# Reshaping a minibinder against an Acetobacter N-acetyltransferase

The target, an N-acetyltransferase from Acetobacter: MSEIPSLETERLLLHAPCRKDFEEFTVMRADPIVARYTSRQPEDGNATWRRLLHYRGLWGIMGFGFWMVREKQTGQFAGTIGFNEAHRGVTPSMDGISEAGWVLASWCHGKGFATEGVKAACVWLDSETPYRRSVCIIAPQNKASVRVAEKNGFTLFTKTTFMKEEVLMFARQAAEP

The starting minibinder, 66 residues long: VPPNFRDFWSKEEIYQVLSEKASDFMGSGPSEEDRKKAASLLSEFKDSDDEDEQNRAAQKLAKLVN

Predicted complex (target, then binder):
């Protein structure tokens, strides 16, 4: 049985999703500031529980998934960063291409944590998996996440529609060995 | 490393997406020069049989029309 890897950055620990993360994860997902660009409404605990199981389950099925993110100095829950295989029905299709995603707690905003954590996640994906290509989907008004994507080598390909909303699709490719 | 869009999507998939964006841009773009540039890049993409040339045209076109 393969263990889910832990990643360490200058300020962050990215670790496997565990049951003990559930309460802190729920608090973040219920935060209206966080929900503005994700579910458009705060999540309830039931929905967050299913998301925690999904995030953990990806590791078993795909060999990648999401990490829980914590500040190293304090242990404080900072959010989630990772990769999904989503069958979203967008054009062009992203089926079979890993999708990067990140959601940080509101206290993390403006500290560069998303950029730092996404960089570590992408380095891991490139070195430890066969997945050379990734995409991300970002609402155009989410300027902070657009900057995080750009700083991590994601390039805008197109604007598309997801759930009747305009979203930006970015692409990123690992360098050839 | 910049993504090579042809490693992600087929010529046909890229054309479907970018031709629609280019068409919208040609009808209402900021200047006649930019509108002609979009048309030229779309034709360059469509007429090329080389994946690297297709990617270069797609990159420039996506940057212009998005």
């Amino acid at each position: 049985m393969s263990e889910i890897p832990s990643l360490e950055t200058e300020r962050l620990l990215l670790h496997a999703p565990c049951r003990k993360d559930f309460e802190e994860f729920t608090v973040m997902r219920a935060d209206p500031i966080v929900a503005r660009y994700t579910s458009r409404q705060p999540e309830d605990g039931n929905a967050t529980w299913r998301r925690l199981l999904h995030y953990r389950g990806l590791w078993g099925i795909m060999g990648f998934g999401f990490w829980m993110v914590r500040e190293k100095q304090t242990g404080q829950f900072a959010g989630t960063i990772g990769f999904n295989e989503a069958h979203r029905g967008v054009t062009p299709s992203m089926d079979g291409i890993s999708e990067a995603g990140w959601v940080l707690a509101s206290w993390c905003h403006g500290k560069g944590f998303a950029t730092e954590g996404v960089k570590a996640a992408c380095v891991w994906l490139d070195s430890e998996t066969p997945y050379r290509r990734s995409v991300c989907i970002i609402a155009p008004q989410n300027k902070a996440s657009v900057r995080v994507a750009e700083k991590n080598g994601f390039t805008l390909f197109t604007k598309t529609t997801f759930m009747k909303e305009e979203v930006l699709m970015f692409a990123r490719q690992a360098a050839e060995p | 490393v910049p993504p090579n869009f042809r490693d992600f999507w087929s010529k046909e998939e890229i054309y479907q997406v970018l031709s629609e964006k280019a068409s919208d841009f040609m009808g209402s773009g900021p200047s006649e020069e930019d509108r002609k540039k979009a048309a030229s890049l779309l034709s360059e993409f469509k007429d090329s049989d080389d994946e690297d040339e297709q990617n270069r045209a797609a990159q420039k076109l996506a940057k212009l029309v998005n």

The site lay across several target strands and their neighbouring loops. The binder's N-terminal loop set Phe8 and Trp9 on a hydrophobic patch around the target's Ile97 and Val135, while its first helix covered the target's Phe157 and its C-terminal residue reached the strand carrying that ring. Below, residues numbered up to 66 belong to the binder and all higher numbers to the target.

All structures and binding outcomes here were computed predictions, and none was measured. Each variant was compared with its parent sequence, the best design at that point.

## 1. Positions 7 and 21

The first variant had asparagine in place of Asp7 and glutamine in place of Lys21. Asp7 had hydrogen-bonded to the target's Gln173 and, through its backbone, Arg133; Lys21 had only grazed Thr158 and Lys159.

The pair appeared to boost predicted binding and was carried forward. Asn7 kept both bonds, Gln21 and Asn66 settled against Lys159, Phe5 reached Ala171, and Ala62 met Phe157. Removing a positive charge beside Lys159 may have helped.

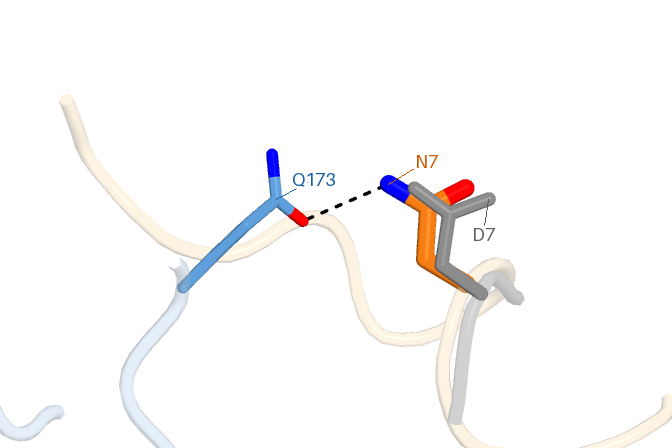
Asparagine in place of Asp7 near target Gln173, with the old side chain gray, the new one orange and the target blue. Dashes in these pictures mark polar contacts in a single prediction; some don't hold up in repeat predictions, and the text doesn't count them.

## 2. Positions 5 and 62

Next came isoleucine in place of Phe5 and leucine in place of Ala62, in the third helix. Both old residues had touched the target's Phe157, and Phe5 also Ala171.

These substitutions probably impaired binding, as modelled. Both new residues met Phe157, but position 5 lost Ala171 and Asn4 lost its backbone bond to Gln173. New contacts elsewhere, including Pro2 against Thr155, apparently did not compensate.

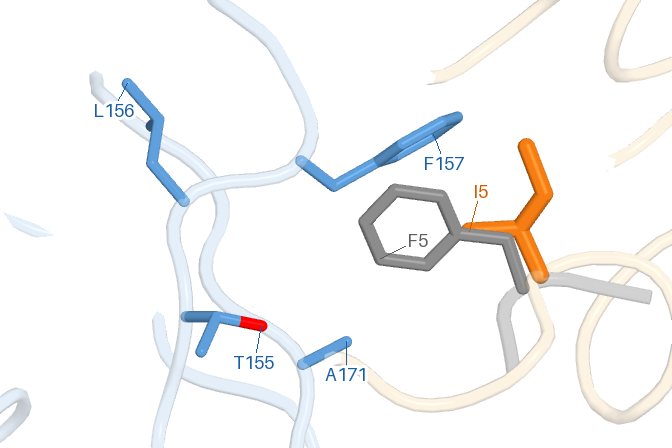
Isoleucine in place of Phe5, with target Phe157 and Ala171.

## 3. Positions 8 and 65

This variant put alanine in place of both Phe8 and Val65. Phe8 had nestled among the target's Ile97, Arg133, Val135, Ala171, Arg172 and Gln173, whereas Val65 had scarcely reached Lys159.

Predicted recognition of the target was far poorer than in the parent sequence, and no reliable pose emerged. A methyl group presumably could not fill the space the ring had left.

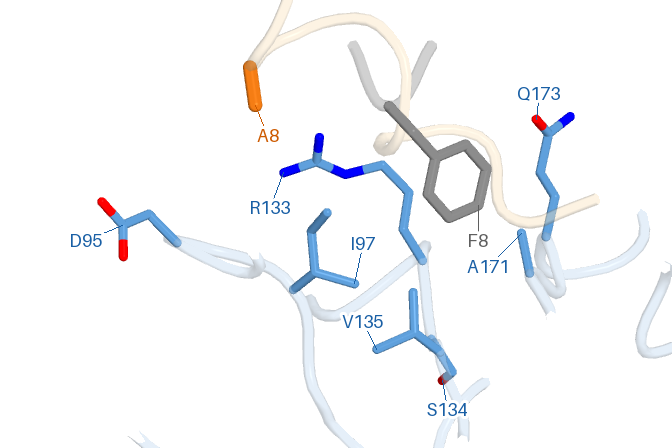
Alanine in place of Phe8, overlaid on the parent pose near target Ile97 and Val135.

## 4. Positions 8 and 21

Leucine in place of Phe8, on that same patch, came with glutamate in place of Gln21, which had rested on the target's Lys159.

The calculations suggested severely compromised binding, with no dependable placement of the binder. Leucine is hydrophobic but lacks a broad, flat face, which may have mattered, although the new charge could also have contributed.

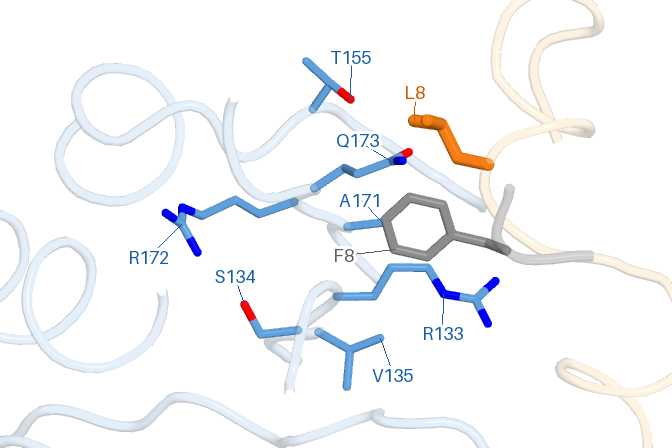
Leucine in place of Phe8, with target Arg133, Val135 and Ala171.

## 5. Positions 14 and 17

The first helix received leucine in place of Ile14 and alanine in place of Val17. Both had covered the target's Phe157, with Val17 extending to Pro92 and Thr158.

The pair probably impaired modelled binding by a wide margin. Both positions still touched Phe157, but Ala17 reached neither Pro92 nor Thr158, and Asn66 lost a bond to the Lys159 backbone. Valine's branches had plausibly bridged the target's loop and strand.

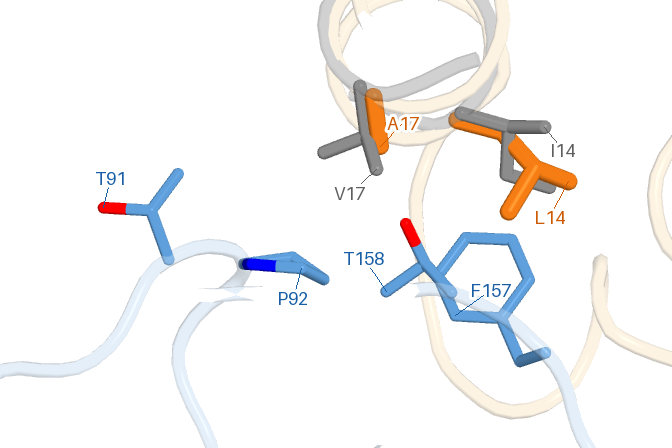
Alanine in place of Val17 and leucine in place of Ile14, with target Pro92, Phe157 and Thr158.

## 6. Positions 4 and 7

Here methionine stood in place of Asn4 and glutamine in place of Asn7. The Asn4 backbone had bonded to the target's Gln173, and Asn7 to Gln173 and Arg133.

In this variant, computed recognition fell far below that of the parent sequence, and the pose was uncertain. Asparagine often stabilises turns, so the longer residues may have unsettled the loop.

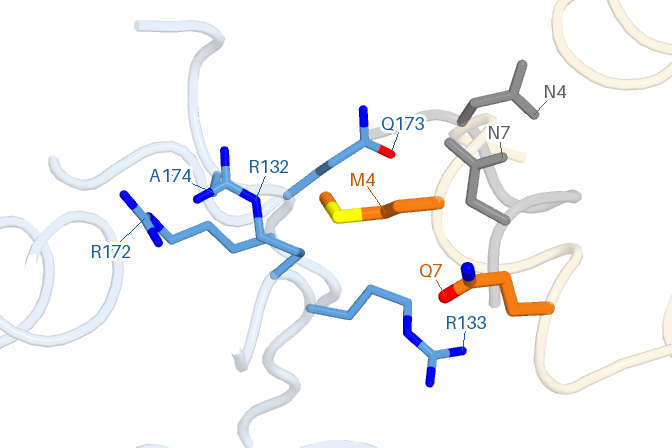
Methionine in place of Asn4 and glutamine in place of Asn7, overlaid on the parent pose near target Arg133 and Gln173.

## 7. Positions 2 and 8

Histidine in place of Pro2 accompanied glutamine in place of Phe8. Pro2 had merely brushed the target's Gln173, while Phe8 had covered the patch around Val135.

Predicted binding appeared to suffer badly, and no convincing complex formed. An amide would probably be costly to bury on this largely nonpolar surface.

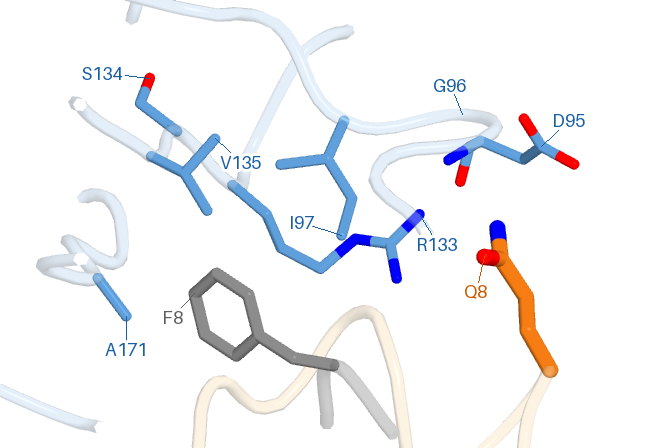
Glutamine in place of Phe8, overlaid on the parent pose near target Ile97 and Val135.

## 8. Positions 1 and 66

Both ends changed, with leucine in place of Val1 and glutamine in place of Asn66. Val1 had touched the target's Ala175; Asn66 had lain against Leu156, Thr158 and Lys159, bonding to the backbones of Phe157 and Lys159.

The substitutions probably weakened predicted binding greatly. The binder could not be placed reliably, so contacts offered no explanation, though each side chain had grown by a carbon.

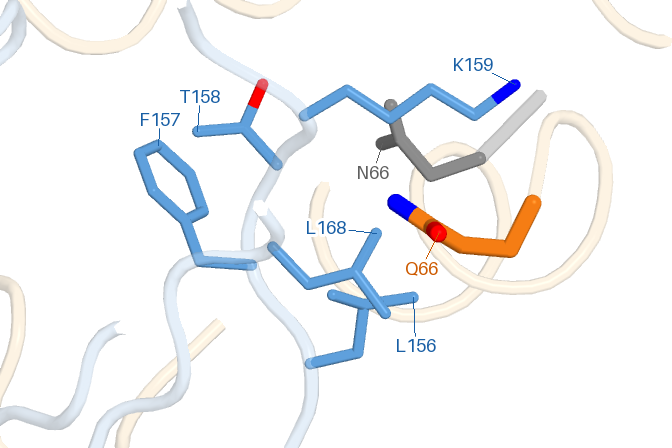
Glutamine in place of Asn66, overlaid on the parent pose along target Leu156 to Lys159.

## 9. Positions 3 and 7

Tyrosine in place of Pro3 was paired with glutamine in place of Asn7. Pro3 had sat against the target's Thr155, Ala171 and Arg172, and Asn7 had bonded to Arg133 and Gln173.

Modelled recognition was much poorer than in the parent sequence, with the pose unresolved. Losing proline's rigidity could account for this, but so could Gln7, shared with variant 6.

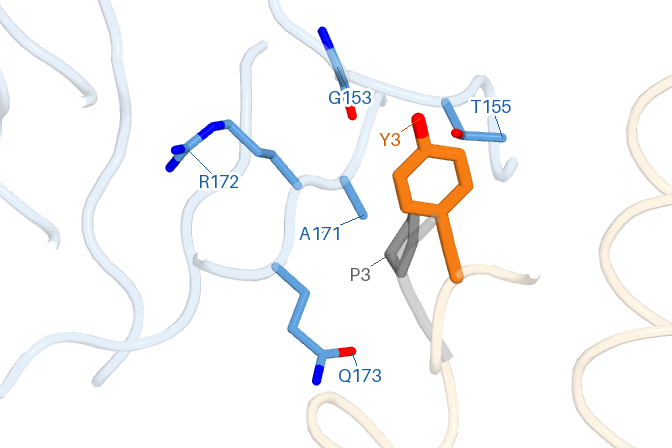
Tyrosine in place of Pro3, with target Thr155, Ala171 and Arg172.

## 10. Positions 59 and 66

This variant had histidine in place of Gln59, which had skimmed the target's Thr155, and valine in place of Asn66, which had bonded to the backbones of Phe157 and Lys159.

Together they appeared to boost computed binding, and both entered the parent sequence. His59 packed against Thr155. Val66 gave up the Phe157 bond but still lay on Leu156, Thr158 and Lys159, bonding to the last through its own backbone. Valine favors extended conformations and is easier to bury than an amide, which may have suited this strand.

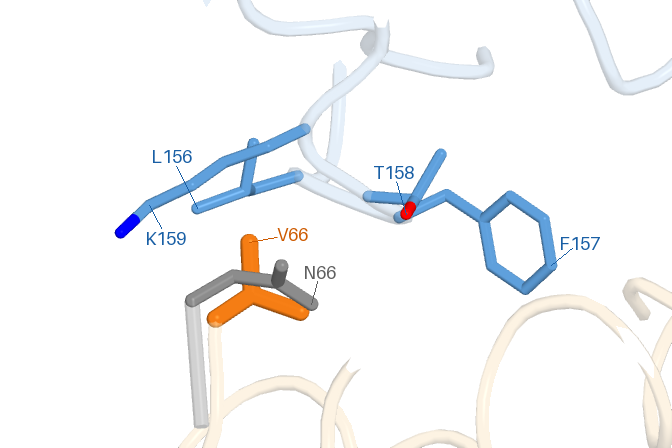
Valine in place of Asn66, along target Leu156 to Lys159.

## 11. Positions 18 and 66

Tyrosine in place of Leu18 came with serine in place of Val66. Leu18 had leaned on the target's Phe157, and Val66 on Leu156, Thr158 and Lys159.

The pair probably impaired predicted binding severely. Tyr18 kept Phe157 and added a bond to its backbone, but Ser66 retained only Leu156, His59 left Thr155, and Pro3 left Arg172. The lost packing seemingly outweighed the new bond.

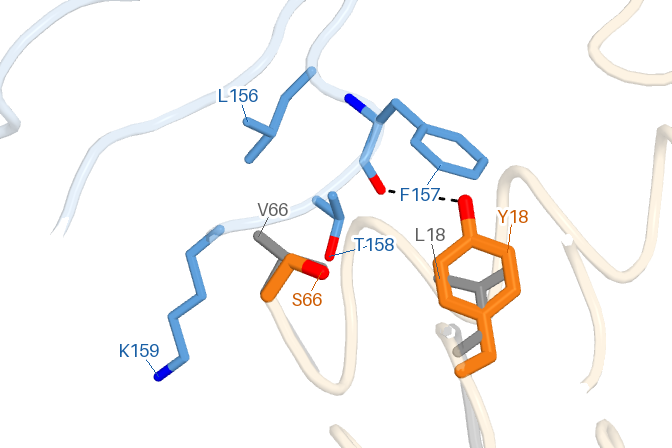
Serine in place of Val66 and tyrosine in place of Leu18, along target Leu156 to Lys159.

## 12. Positions 8 and 21

Next were proline in place of Phe8 and aspartate in place of Gln21, which had touched the target's Val135 patch and Lys159, respectively.

Expected recognition was far below that of the parent sequence, and no trustworthy pose was found. Proline removed the aromatic ring and may also have distorted the loop.

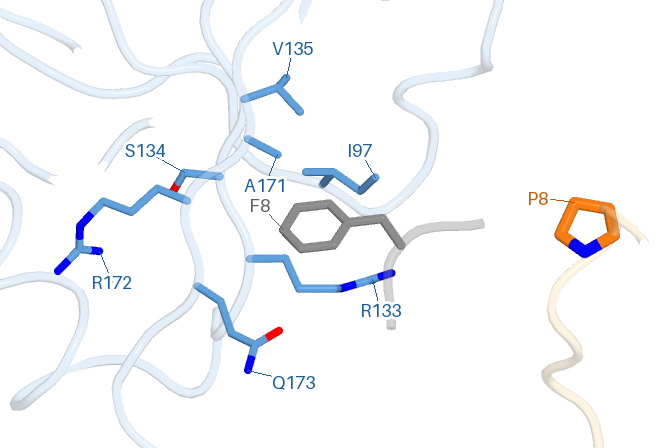
Proline in place of Phe8, overlaid on the parent pose near target Val135 and Ala171.

## 13. Positions 2 and 33

Glutamate in place of Pro2 accompanied lysine in place of Glu33, in the second helix. Neither old residue had touched the target consistently.

The substitutions appeared to improve predicted binding and were both kept. Neither new residue made a lasting contact; Val1 regained the target's Ala175, while Trp9 lost Ile97. These small shifts did not explain the gain.

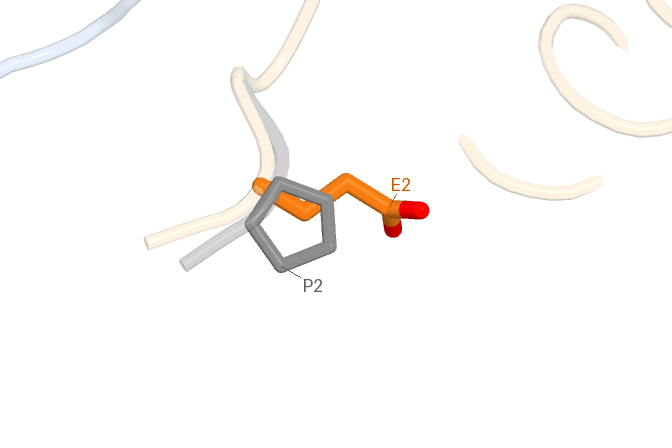
Glutamate in place of Pro2, with no target residue near enough to draw.

## 14. Positions 7 and 66

This variant carried threonine in place of Asn7 and glutamate in place of Val66. Asn7 had bonded to the target's Arg133 and Gln173, and Val66 had spanned Leu156, Thr158 and Lys159.

Binding was probably much impaired, according to the prediction. Thr7 kept only the backbone bond to Arg133, Glu66 touched only Leu156, and Leu18 left Phe157, although Trp9 recovered Ile97. The carboxylate may have preferred solvent to the strand.

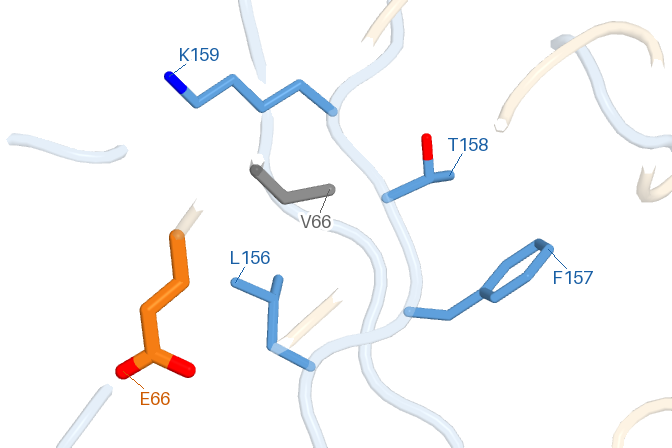
Glutamate in place of Val66, along target Leu156 to Lys159.

## 15. Positions 3 and 21

Phenylalanine in place of Pro3 was combined with methionine in place of Gln21. Pro3 had fitted against the target's Thr155, Ala171 and Arg172; Gln21 by then only brushed Thr158 and Lys159.

Predicted recognition was far poorer than in the parent sequence, without a credible pose. As with tyrosine, an aromatic ring may have been too bulky at position 3.

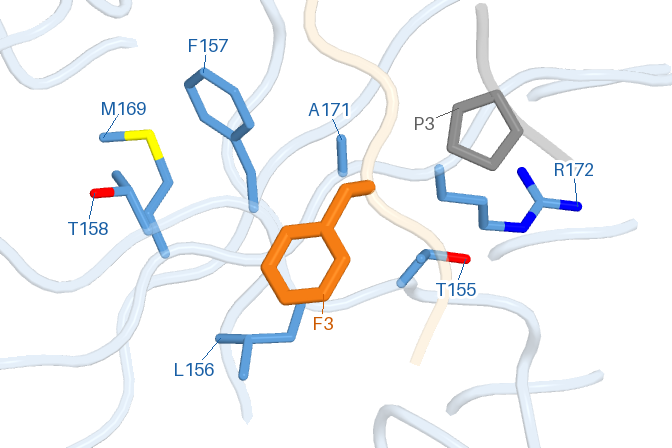
Phenylalanine in place of Pro3, overlaid on the parent pose near target Thr155 and Ala171.

## 16. Positions 5 and 66

Tryptophan in place of Phe5 came with arginine in place of Val66. Phe5 had bridged the target's Phe157 and Ala171, and Val66 had rested on Leu156, Thr158 and Lys159.

The pair appeared to compromise modelled binding heavily. Trp5 added Thr155 to the old contacts, but Arg66 found no stable partner, Pro3 lost Ala171, and Leu18 lost Phe157. Arginine's length, and its charge beside Lys159, may have released the C-terminus.

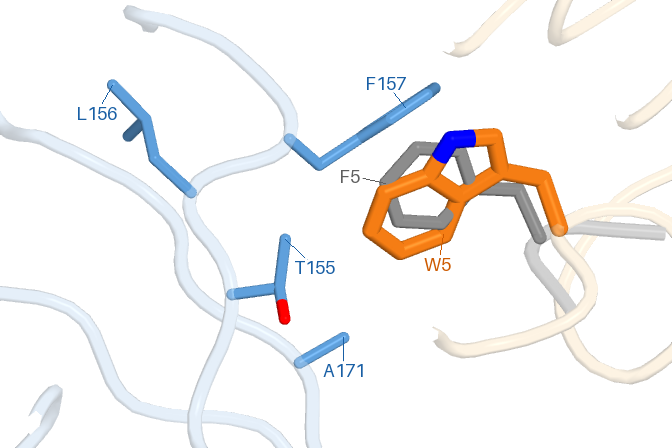
Tryptophan in place of Phe5, with target Thr155, Phe157 and Ala171.

## 17. Positions 18 and 66

Tyrosine in place of Leu18 returned, now with leucine in place of Val66. The old residues had covered the target's Phe157 and its strand neighbours, respectively.

This combination probably cost a great deal of predicted binding, and the binder's position was left uncertain. Tyr18, shared with variant 11, may have crowded the interface, though leucine's shape at position 66 was also suspect.

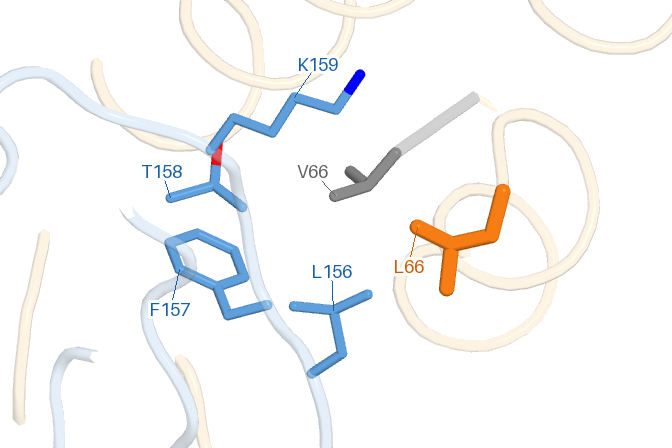
Leucine in place of Val66, overlaid on the parent pose along target Leu156 to Lys159.

## 18. Positions 1 and 66

Serine in place of Val1 accompanied isoleucine in place of Val66. Val1 had touched the target's Ala175, and Val66 had packed along the strand while bonding to Lys159.

In this variant, computed recognition was poorer than in the parent sequence. Ser1 let go of Ala175, and Ile66 kept the packing without the backbone bond, while Trp9 gained Ile97 and Ala171. Isoleucine's valine-like branching may have limited the damage.

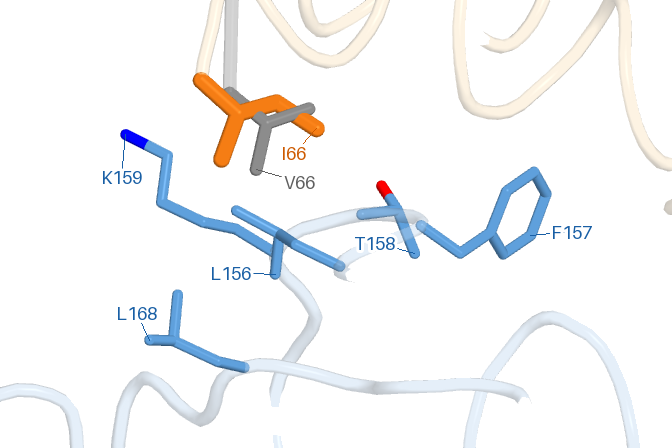
Isoleucine in place of Val66, with target Leu156, Thr158 and Lys159.

## What this target wants

The best design was variant 13, predicted to bind far better than the start: VEPNFRNFWSKEEIYQVLSEQASDFMGSGPSEKDRKKAASLLSEFKDSDDEDEQNRAAHKLAKLVV

It carried the new residues Glu2, Asn7, Gln21, Lys33, His59 and Val66, and its interface was modelled with confidence.

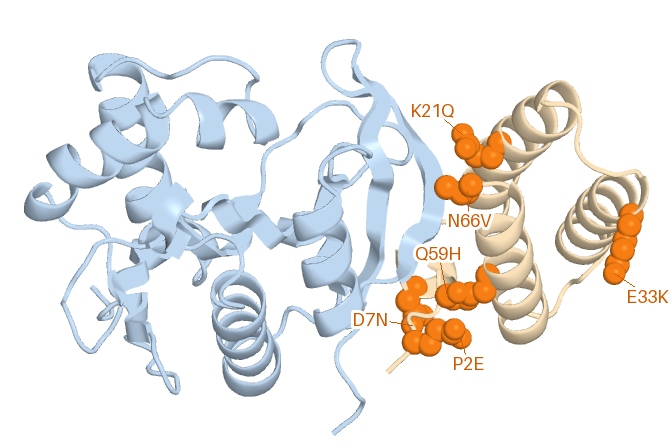
The final complex, with the target pale blue, the binder pale orange and side chains changed from the start as orange spheres.

Because substitutions came in pairs, individual preferences remain inferences. In the binder's loop, the predictions favored compact Pro3 against Thr155, aromatic Phe5 between Phe157 and Ala171, and asparagines at 4 and 7 bonding to Gln173. Phe8 covered the Val135 patch, and Trp9, never varied, lay beside it and bonded to the Ser93 backbone. Around the target's Phe157 they favored nonpolar Ile14, Val17, Leu18 and Ala62, flanked by His59 on Thr155, neutral Gln21 near Lys159, and small, beta-branched Val66 along the strand.

The predictions disfavored variants that lost the aromatic ring at 8, shrank Val17, put aromatics at 3 or 18, or lengthened Asn7 to glutamine. At position 66, they favored valine over serine and over every longer or charged side chain tried.